The target is a glutathione S-transferase domain protein, with this sequence: MAEPIFHCSLLTDWQAAQAAGEYTISTRGRTLAQEGFIHASYAGQVDGVRRRFYADVTEPMVLLRIDPDRLGVPVVPESPPGVDELFPHIYGPVPVTAVVAVTELDPM

The starting antibody Fv, numbered sequentially along its heavy (H:) and light (L:) chains, is: VH: EVTLKESGPALVKPTQTLTLTCTFSGFSLKTTRIAAGWIRQPPGKALEWLANIMVFDDKNYNPSLKNRLTISKDTSKNQVVLTMTNMDPVDTATYYCARIYEGIFDVWGQGTMVTVSS VL: DIQMTQSPSSLSASVGDRVTITCLASEDIDGRLAWYQQKPGKAPKLLIYAADILLSGVPSRFSGSGSGTDYTLTISSLQPEDFATYYCQQAYSDHTTFGGGTKVEIK

Predicted complex (target, then binder):
């Protein structure tokens, strides 16, 4: 199995994806269609992403563990503007079958 | 390092159609994943967004100009093309293309000045 | 469409001054705001995105803040190279819009 990648999600977005069969939210409030890819993280990057982008979220959240081998679309390591660090970008929808674990995230 | 360059005519007559081309160049082998937009700036005035095209060809247009604008891309040539119909002297401006990341413009071309006059 | 009202439209300041530029959105844009610097004859440069993320290479005297509808660009100690026009941009909607610009001039 390739090294897993992770995605922070609102619980409601994950529940909608389970009903639809695939997940298409890129970041809070922006879709795959709007961004062109879904933002993801390597394991060591998860806490930083939560603090930076989700610290003010009061709705229930989950952490999606994704097996890249089950995606069927490219995962491309890329750097955000002005950042030296590479993040995995998923260039397509995530099938719910590619999500191998779902962990509740405590409020920050 | 990604760079963008606009090309097209410097002078257009009223009623004519303007075609501008934005060519991406750089070190990345990921050039097929192009998301880009066009922005214009009349002399001495503010920036005005025109159109965006996203990686999977989702397109957005400035509503005040939507009937005049067409955006497309040719990933084999690393190009994004803007077409603007029925040009008028008020459309005289510097036209920029820019790369899009999370809805913002992180890399800009140098701009090309387009003058619309008889 | 989301209107971006930028103020002031121009200001005069001395080297070393603290400069504050504000941008007011007509509706909540959830922190999806960028700031650009433009010098005469040049393309704009991105300084800040997501309201407060500073691009690498942008001097630390620049900072962004705000939430909801109210956003601020601050230059803590103005330098000669900072005399330029600054624009905000909302990246919240599919129909992105810019503010009217703020010209910062030397006094």
């Amino acid at each position: 199995m390739a090294e897993p990648i992770f995605h922070c999600s609102l619980l409601t977005d994950w529940q909608a994806a389970q009903a639809a069969g695939e997940y298409t939210i890129s970041t809070r409030g922006r879709t795959l269609a709007q961004e062109g890819f879904i933002h993801a993280s390597y394991a060591g990057q998860v806490d930083g992403v939560r603090r930076r982008f989700y610290a003010d979220v009061t709705e229930p959240m989950v952490l999606l563990r994704i097996d890249p081998d089950r995606l069927g679309v490219p995962v491309v390591p890329e750097s955000p503007p002005g950042v030296d660090e590479l993040f995995p970008h998923i260039y397509g929808p995530v099938p719910v079958t590619a999500v191998v674990a779902v962990t509740e995230l405590d409020p920050m | 390092e990604v760079t963008l360059k606009e090309s097209g005519p410097a002078l257009v007559k009223p009623t004519q159609t303007l075609t501008l081309t934005c060519t991406f160049s750089g070190f990345s082998l990921k050039t097929t994943r192009i998301a880009a937009g066009w922005i214009r700036q009349p002399p001495g005035k503010a920036l005005e967004w025109l159109a965006n095209i996203m990686v999977f060809d989702d397109k957005n247009y400035n509503p005040s100009l939507k009937n005049r604008l067409t955006i497309s891309k040719d990933t084999s040539k690393n190009q994004v093309v803007l077409t603007m119909t029925n040009m008028d002297p008020v459309d005289t401006a510097t036209y920029y293309c820019a790369r899009i990341y999370e809805g913002i413009f992180d890399v800009w071309g140098q701009g090309t000045m387009v003058t619309v006059s008889s | 469409d989301i209107q971006m009202t930028q103020s002031p439209s121009s200001l005069s300041a001395s080297v070393g001054d603290r400069v504050t530029i504000t941008c007011l959105a007509s509706e909540d844009i959830d922190g999806r705001l960028a700031w650009y610097q433009q010098k005469p004859g040049k393309a704009p440069k991105l300084l800040i995105y997501a309201a407060d993320i500073l691009l690498s290479g942008v001097p630390s005297r620049f900072s962004g803040s705000g939430s909801g509808t109210d956003y601020t660009l601050t230059i803590s100690s103005l330098q000669p190279e900072d005399f330029a026009t600054y624009y905000c941009q909302q990246a919240y909607s599919d129909h992105t819009t810019f503010g009217g610009g703020t010209k910062v001039e030397i006094k």

All structures and changes in binding described here come from computation, and none has been measured.

The first candidate, H:Asp58→Val/H:Tyr101→Asp, is expected to leave affinity about where it was. In CDR-H3, the tyrosine lies against the target's Phe37, Pro80, Pro81 and His89 (target residues carry no prefix). Aspartate keeps only Pro81, and neighbouring H:Glu102 loses its hydrogen bond to His39. Valine fits more closely against Ala33, which may compensate, but the contacts do not fully explain why these losses are tolerated. The starting design remains the baseline.

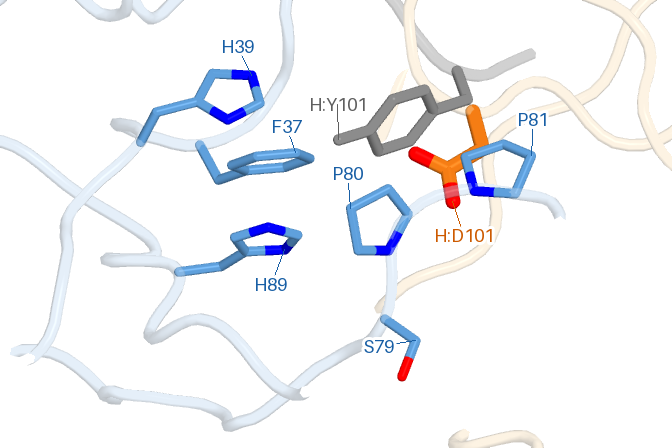
H:Tyr101→Asp beside Phe37, Pro80, Pro81 and His89, with the old side chain gray, the new one orange and target residues blue. Each close-up shows one of several predicted models, with close polar atoms joined by dashes; the description keeps to bonds found in a majority of the models.

H:Tyr101→Trp/H:Gly103→Arg is predicted to stabilize the complex. Tryptophan still covers Phe37 and both prolines, though it gives up His89. Where glycine only grazed Glu35, arginine reaches Gln34, resting against it and hydrogen bonding to its backbone. That added reach may outweigh the nearby positive charge of Arg30, although the two mutations cannot be judged separately. Both enter the baseline.

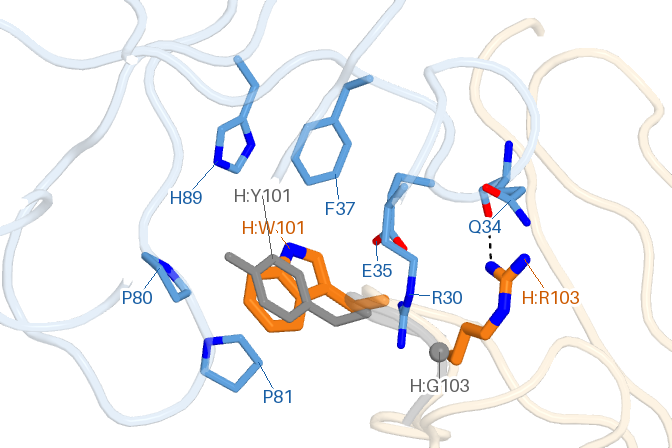
H:Tyr101→Trp/H:Gly103→Arg with Arg30, Gln34, Phe37, Pro80 and Pro81.

With H:Phe56→Leu/H:Trp101→Val, the Fv is expected to be a weaker binder. Two aromatic rings give way to smaller aliphatic groups, and the pose shifts. Leucine keeps Tyr91 but trades Leu32 and Gly36 for Pro74, while valine loses Phe37. The hydrogen bond from H:Glu102 to His39 also goes. New light-chain salt bridges to Arg30 and Glu35 apparently cannot make up the difference, and the baseline stands.

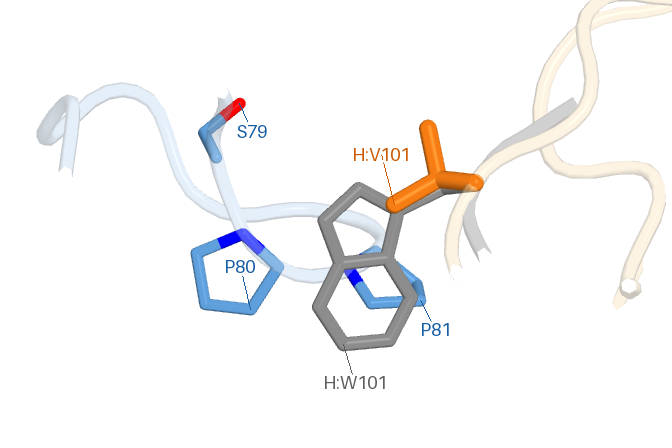
H:Trp101→Val near Ser79, Pro80 and Pro81, with the old binder laid onto the new pose.

H:Arg33→Ile/L:Ala91→Tyr is expected to reduce affinity. Both positions keep their partners: H:Ile33 touches the target's Tyr91, and L:Tyr91 hydrogen bonds to Arg30 through its backbone, which needs no particular side chain. Elsewhere, H:Phe56 slips off Gly36 and H:Glu102 gains contact with Phe37. These small rearrangements offer no clear cause, and neither mutation is kept.

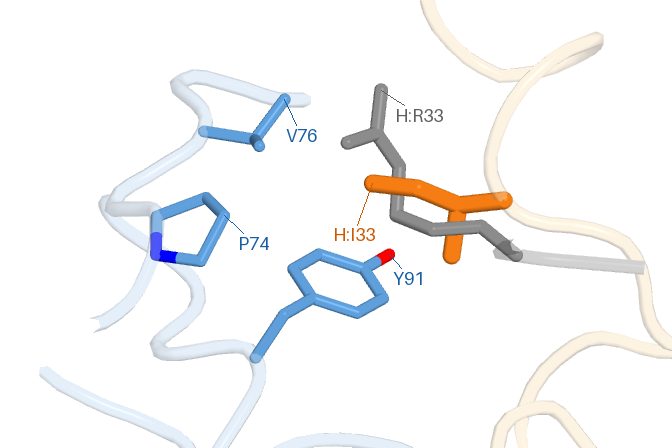
H:Arg33→Ile alongside the target's Pro74, Val76 and Tyr91.

The candidate H:Met54→Val/L:Asp94→Thr is predicted to destabilize the complex severely. In the baseline, the methionine brushes Ala33, Gln34 and Glu35, while the aspartate hydrogen bonds to Gln34. The variant cannot be placed reliably on the target, so its contacts are unknown. Short, beta-branched side chains may fail to reach this helical stretch, but either mutation could be responsible.

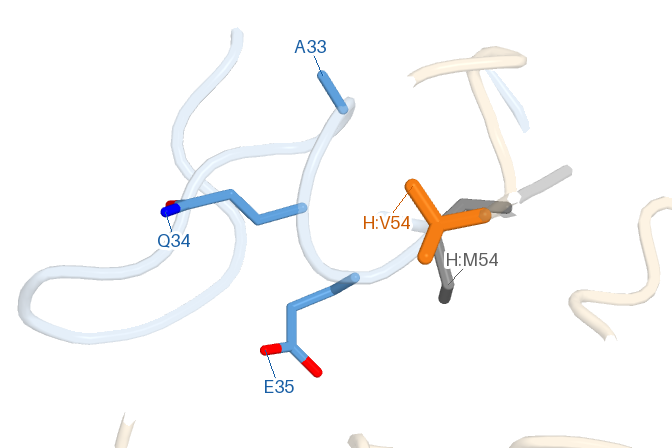
H:Met54→Val by Ala33, Gln34 and Glu35, with the variant laid onto the baseline's pose.

A large drop in affinity is expected from H:Glu102→Asn/L:Asp94→Tyr. Two hydrogen-bonding carboxylates are removed together, the glutamate that meets His39 and the aspartate that meets Gln34. Asparagine is shorter than glutamate, and tyrosine is much bulkier than aspartate. No dependable pose emerges. Both candidates that replace L:Asp94 fare badly, which suggests that its bond matters without isolating it.

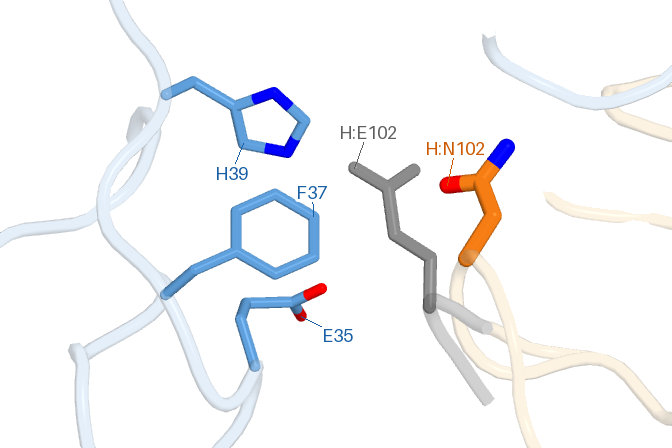
H:Glu102→Asn near Glu35, Phe37 and His39, with the variant superimposed on the baseline's pose.

L:Arg32→Lys/L:Ala91→Asp is predicted to leave the stability of the complex essentially unchanged. Lysine, like the arginine it replaces, lies against Arg30 and holds a positive charge close to it. Aspartate preserves the backbone hydrogen bond to Arg30 and adds a salt bridge. Such a bridge need not bring a net gain, because charged groups give up favorable interactions with water when they pair. The baseline is retained.

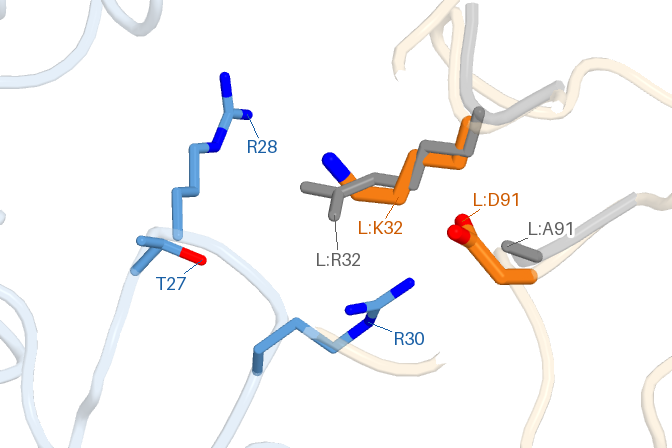
L:Arg32→Lys/L:Ala91→Asp with Thr27, Arg28 and Arg30.

H:Phe56→His/H:Asp58→Gly is expected to be a far weaker binder, and its placement is uncertain. In the baseline's CDR-H2, phenylalanine sits against Leu32, Gly36 and Tyr91, and aspartate touches Ala33. Histidine offers a smaller, more polar ring to this largely nonpolar patch, while glycine removes a side chain and may loosen the loop. Either effect could contribute.

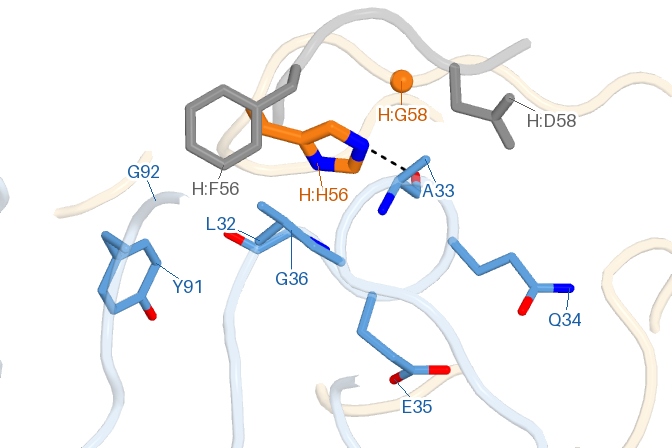
H:Phe56→His/H:Asp58→Gly among Leu32, Ala33, Gly36 and Tyr91.

Next, H:Val55→Leu/H:Glu102→Leu is predicted to destabilize the complex greatly. Valine rests on Gly36, where the target presents bare backbone and a longer side chain may not fit. At H:102, leucine cannot reproduce the hydrogen bond to His39 and would put hydrocarbon beside charged Glu35. Both explanations are inferred from the baseline, since the variant yields no trustworthy arrangement.

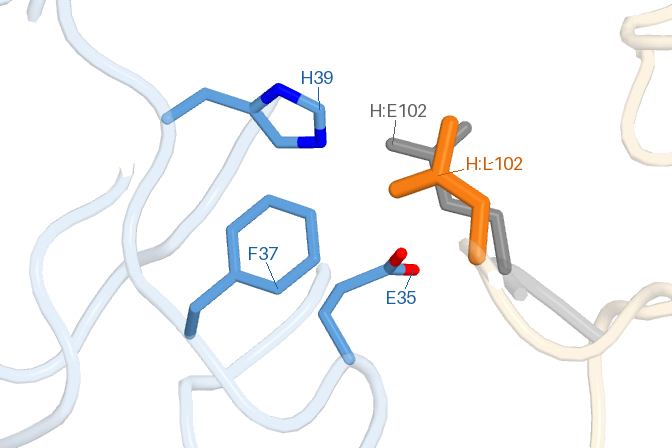
H:Glu102→Leu next to Glu35, Phe37 and His39.

H:Val55→Glu/H:Phe56→Leu is expected to reduce affinity sharply, again without a well-defined pose. These adjacent residues normally cover Leu32, Gly36 and Tyr91 between them. Glutamate would bring a charge against Gly36 with no obvious partner, and leucine lacks the flat face of the ring. All three candidates that replace H:Phe56 lose ground, though each carries a second mutation.

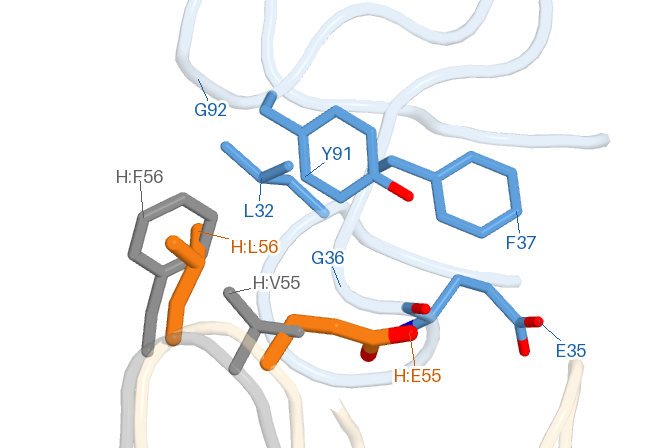
H:Val55→Glu/H:Phe56→Leu with Leu32, Glu35, Gly36 and Tyr91.

The pair H:Lys30→Ser/H:Trp101→Tyr is expected to enhance affinity greatly. Neither lysine nor serine at H:30 has a lasting contact with the target, and tyrosine touches the same Phe37, Pro80 and Pro81 as tryptophan. The only new contact is between H:Met54 and Glu35, which hardly explains so large a gain. A better-fitting ring or an indirect effect on CDR-H1 is possible. This candidate, still carrying H:Arg103, becomes the baseline.

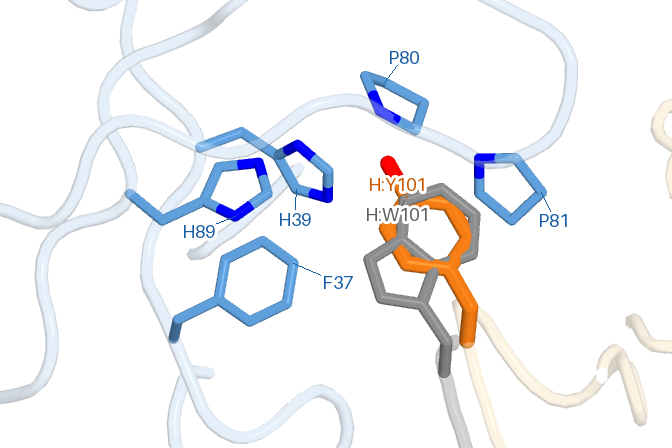
H:Trp101→Tyr beside Phe37, His39, Pro80, Pro81 and His89.

H:Glu102→Ser/L:Tyr49→Trp is predicted to stabilize the complex further. Glutamate bonded to His39 but sat near the like charge of Glu35; neutral serine instead hydrogen bonds to Glu35 and Arg30. In the light-chain framework, tryptophan keeps the bond to Pro81's backbone and spreads its larger ring across both Pro80 and Pro81. H:Tyr101 also regains His89, while H:Arg103 lets go of Gln34 and H:Met54 of Glu35. Relieved repulsion and broader packing may both help, and the two mutations join the baseline.

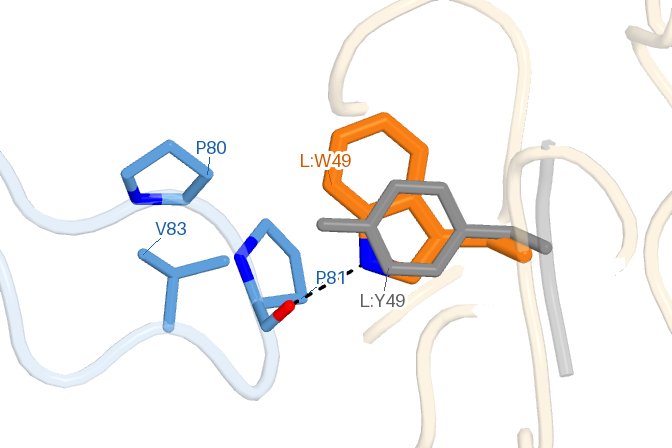
L:Tyr49→Trp with Pro80, Pro81 and Val83.

Introducing H:Ser102→Asp/L:Arg32→Glu is expected to give a weaker binder. The light-chain mutation turns a repulsion with Arg30 into a salt bridge, but sacrifices a hydrogen bond to Arg28's backbone. Aspartate exchanges serine's bonds for one to His39 and returns a negative charge to the vicinity of Glu35. Those costs seem to exceed the benefit of the bridge, so the pair is dropped.

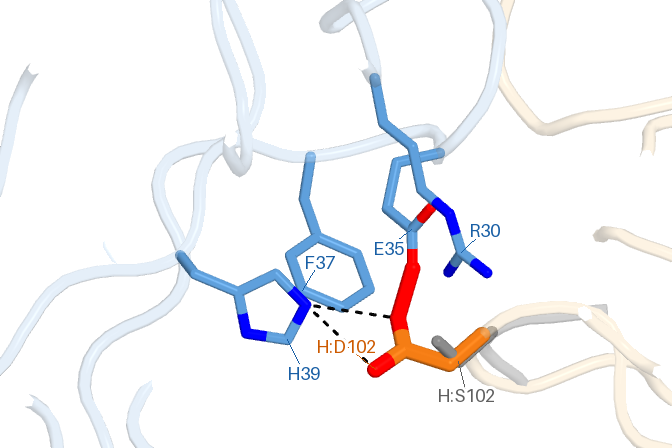
H:Ser102→Asp amid Arg30, Glu35, Phe37 and His39.

L:Asp30→Gly/L:Tyr92→Phe makes no appreciable difference to predicted affinity. Glycine removes a negative charge near the target's Asp56 and forms no persistent contact of its own. Phenylalanine, like tyrosine, only skims Arg30, so the hydroxyl appears to do little. Both positions look peripheral, and the baseline stays as it is.

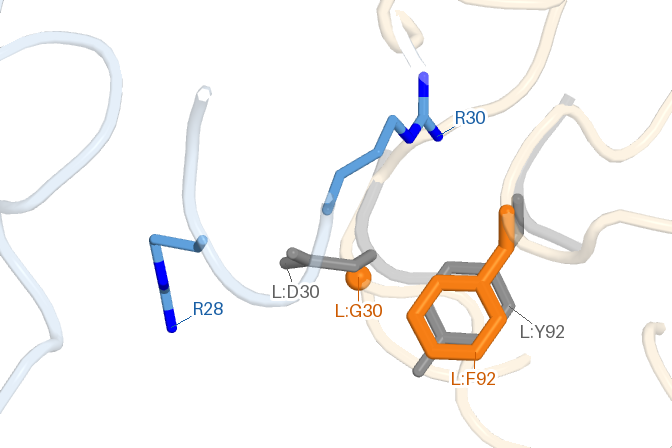
L:Asp30→Gly/L:Tyr92→Phe near Arg28 and Arg30.

H:Asp106→Asn/L:Tyr92→Ala is expected to bind about as well as the baseline. Asparagine is close to aspartate in shape and leans on Pro81 in the same way, suggesting that charge is unimportant there. Alanine maintains the glancing contact with Arg30 without any ring. H:Arg103 recovers its interactions with Gln34, to no evident net benefit, and the mutations are not carried forward.

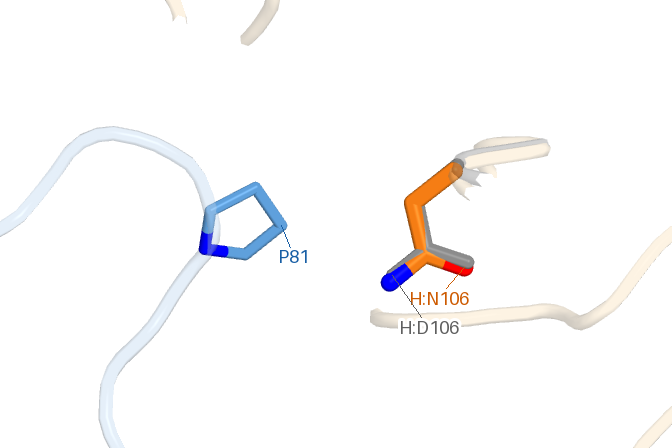
H:Asp106→Asn beside Pro81.

For H:Ser102→Asp/L:Ile53→Phe, the prediction is a destabilized complex. Aspartate again bonds to His39 at the price of sitting near Glu35 and losing serine's partners. Phenylalanine leaves Arg52, where isoleucine rested, for Gly82 and Val83. Gains elsewhere, including a salt bridge from H:Arg103 to Glu35, do not rescue the candidate. The repeated setback points toward aspartate at H:102, though the accompanying mutations may share the blame.

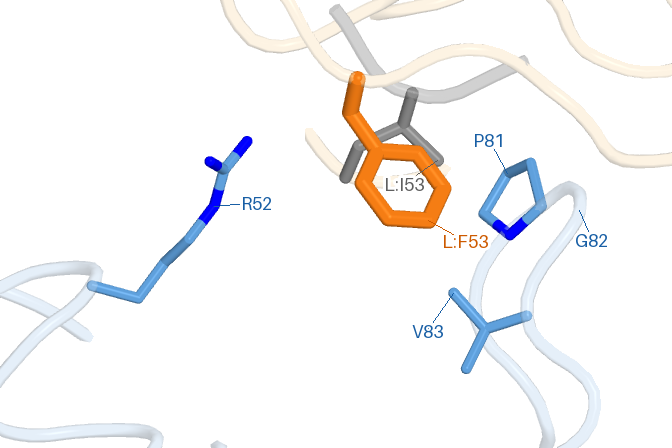
L:Ile53→Phe with Arg52, Pro81, Gly82 and Val83.

H:Arg33→Leu/L:Trp49→Tyr is expected to reduce affinity. Tyrosine retains the contact and hydrogen bond with Pro81 but no longer covers Pro80, consistent with an advantage for the larger ring. Leucine still touches Tyr91, just as isoleucine did in an earlier unfavorable pair, so arginine may offer something beyond simple contact. Extra packing by H:Met54 and L:Leu55 does not offset the loss, and the baseline holds.

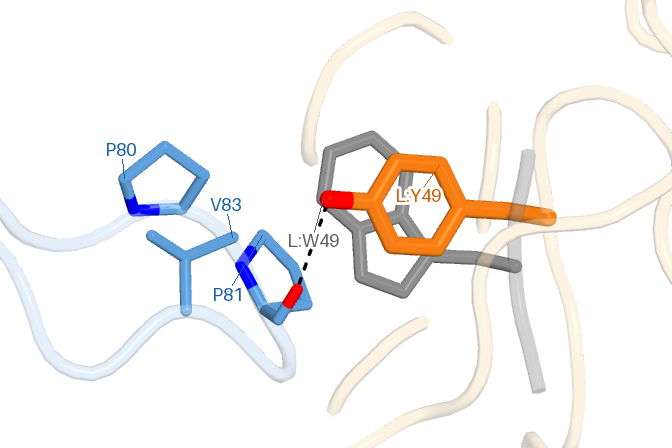
L:Trp49→Tyr alongside Pro80, Pro81 and Val83.

H:Val55→Ser/L:Ile53→Glu is expected to be a much weaker binder. Each new residue makes a polar interaction: serine hydrogen bonds to Gly36's backbone, and glutamate forms a salt bridge with Arg52. However, serine loses valine's contact with Tyr91, and Arg52 loses both its salt bridge to L:Asp52 and its bond to the backbone of L:Ala50. The new interactions appear to displace better ones, and the candidate is set aside.

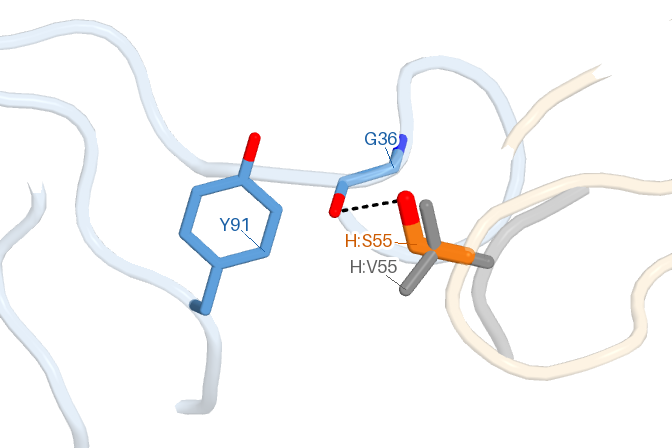
H:Val55→Ser next to Gly36 and Tyr91.

The best design overall is the baseline carrying H:Lys30→Ser/H:Glu102→Ser/H:Gly103→Arg/L:Tyr49→Trp, with H:Tyr101 as it was at the start. Its interface is modelled with confidence, and it is expected to be a far stronger binder than the starting Fv.

Its sequence is: VH: EVTLKESGPALVKPTQTLTLTCTFSGFSLSTTRIAAGWIRQPPGKALEWLANIMVFDDKNYNPSLKNRLTISKDTSKNQVVLTMTNMDPVDTATYYCARIYSRIFDVWGQGTMVTVSS VL: DIQMTQSPSSLSASVGDRVTITCLASEDIDGRLAWYQQKPGKAPKLLIWAADILLSGVPSRFSGSGSGTDYTLTISSLQPEDFATYYCQQAYSDHTTFGGGTKVEIK

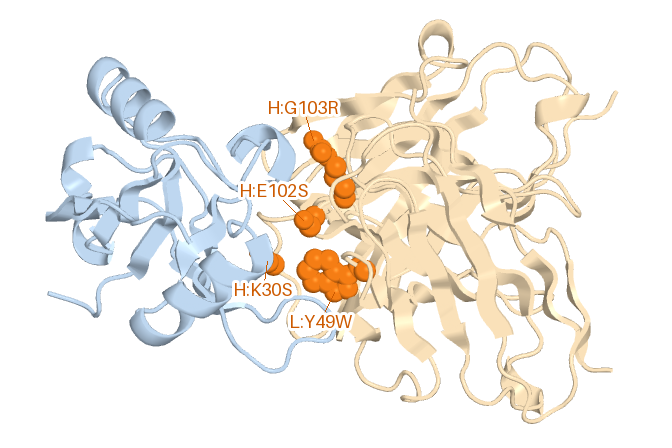
The whole complex, with the target pale blue, the binder pale orange and side chains that differ from the start shown as orange spheres.

Against this target, the predictions favor a binder that covers two largely nonpolar patches. Leu32, Gly36 and Tyr91 are best served by compact, hydrophobic H:Val55 and aromatic H:Phe56, with H:Arg33 alongside. Around Pro80 and Pro81, the preferred rings are L:Trp49 and H:Tyr101, the latter also reaching Phe37 and His89, although aspartate at H:101 is tolerated in one pairing.

At the polar sites, the predictions favor a small, neutral hydrogen-bonding residue at H:102 between Arg30 and Glu35, aspartate at L:94 facing Gln34, and Arg52 held jointly by L:Asp52, nonpolar L:Ile53 and the backbone of L:Ala50. H:Ser30 and H:Arg103 belong to favorable pairs, though their individual roles are unresolved. L:30, L:92 and H:106 appear more forgiving.

The changes to avoid, as far as paired mutations can show, are removing the phenyl ring at H:56, making H:55 larger or polar, replacing L:Asp94, and putting an aliphatic residue at H:33 or a negative charge at H:102. An added salt bridge is no assurance of higher predicted affinity, particularly when it displaces existing bonds and packing.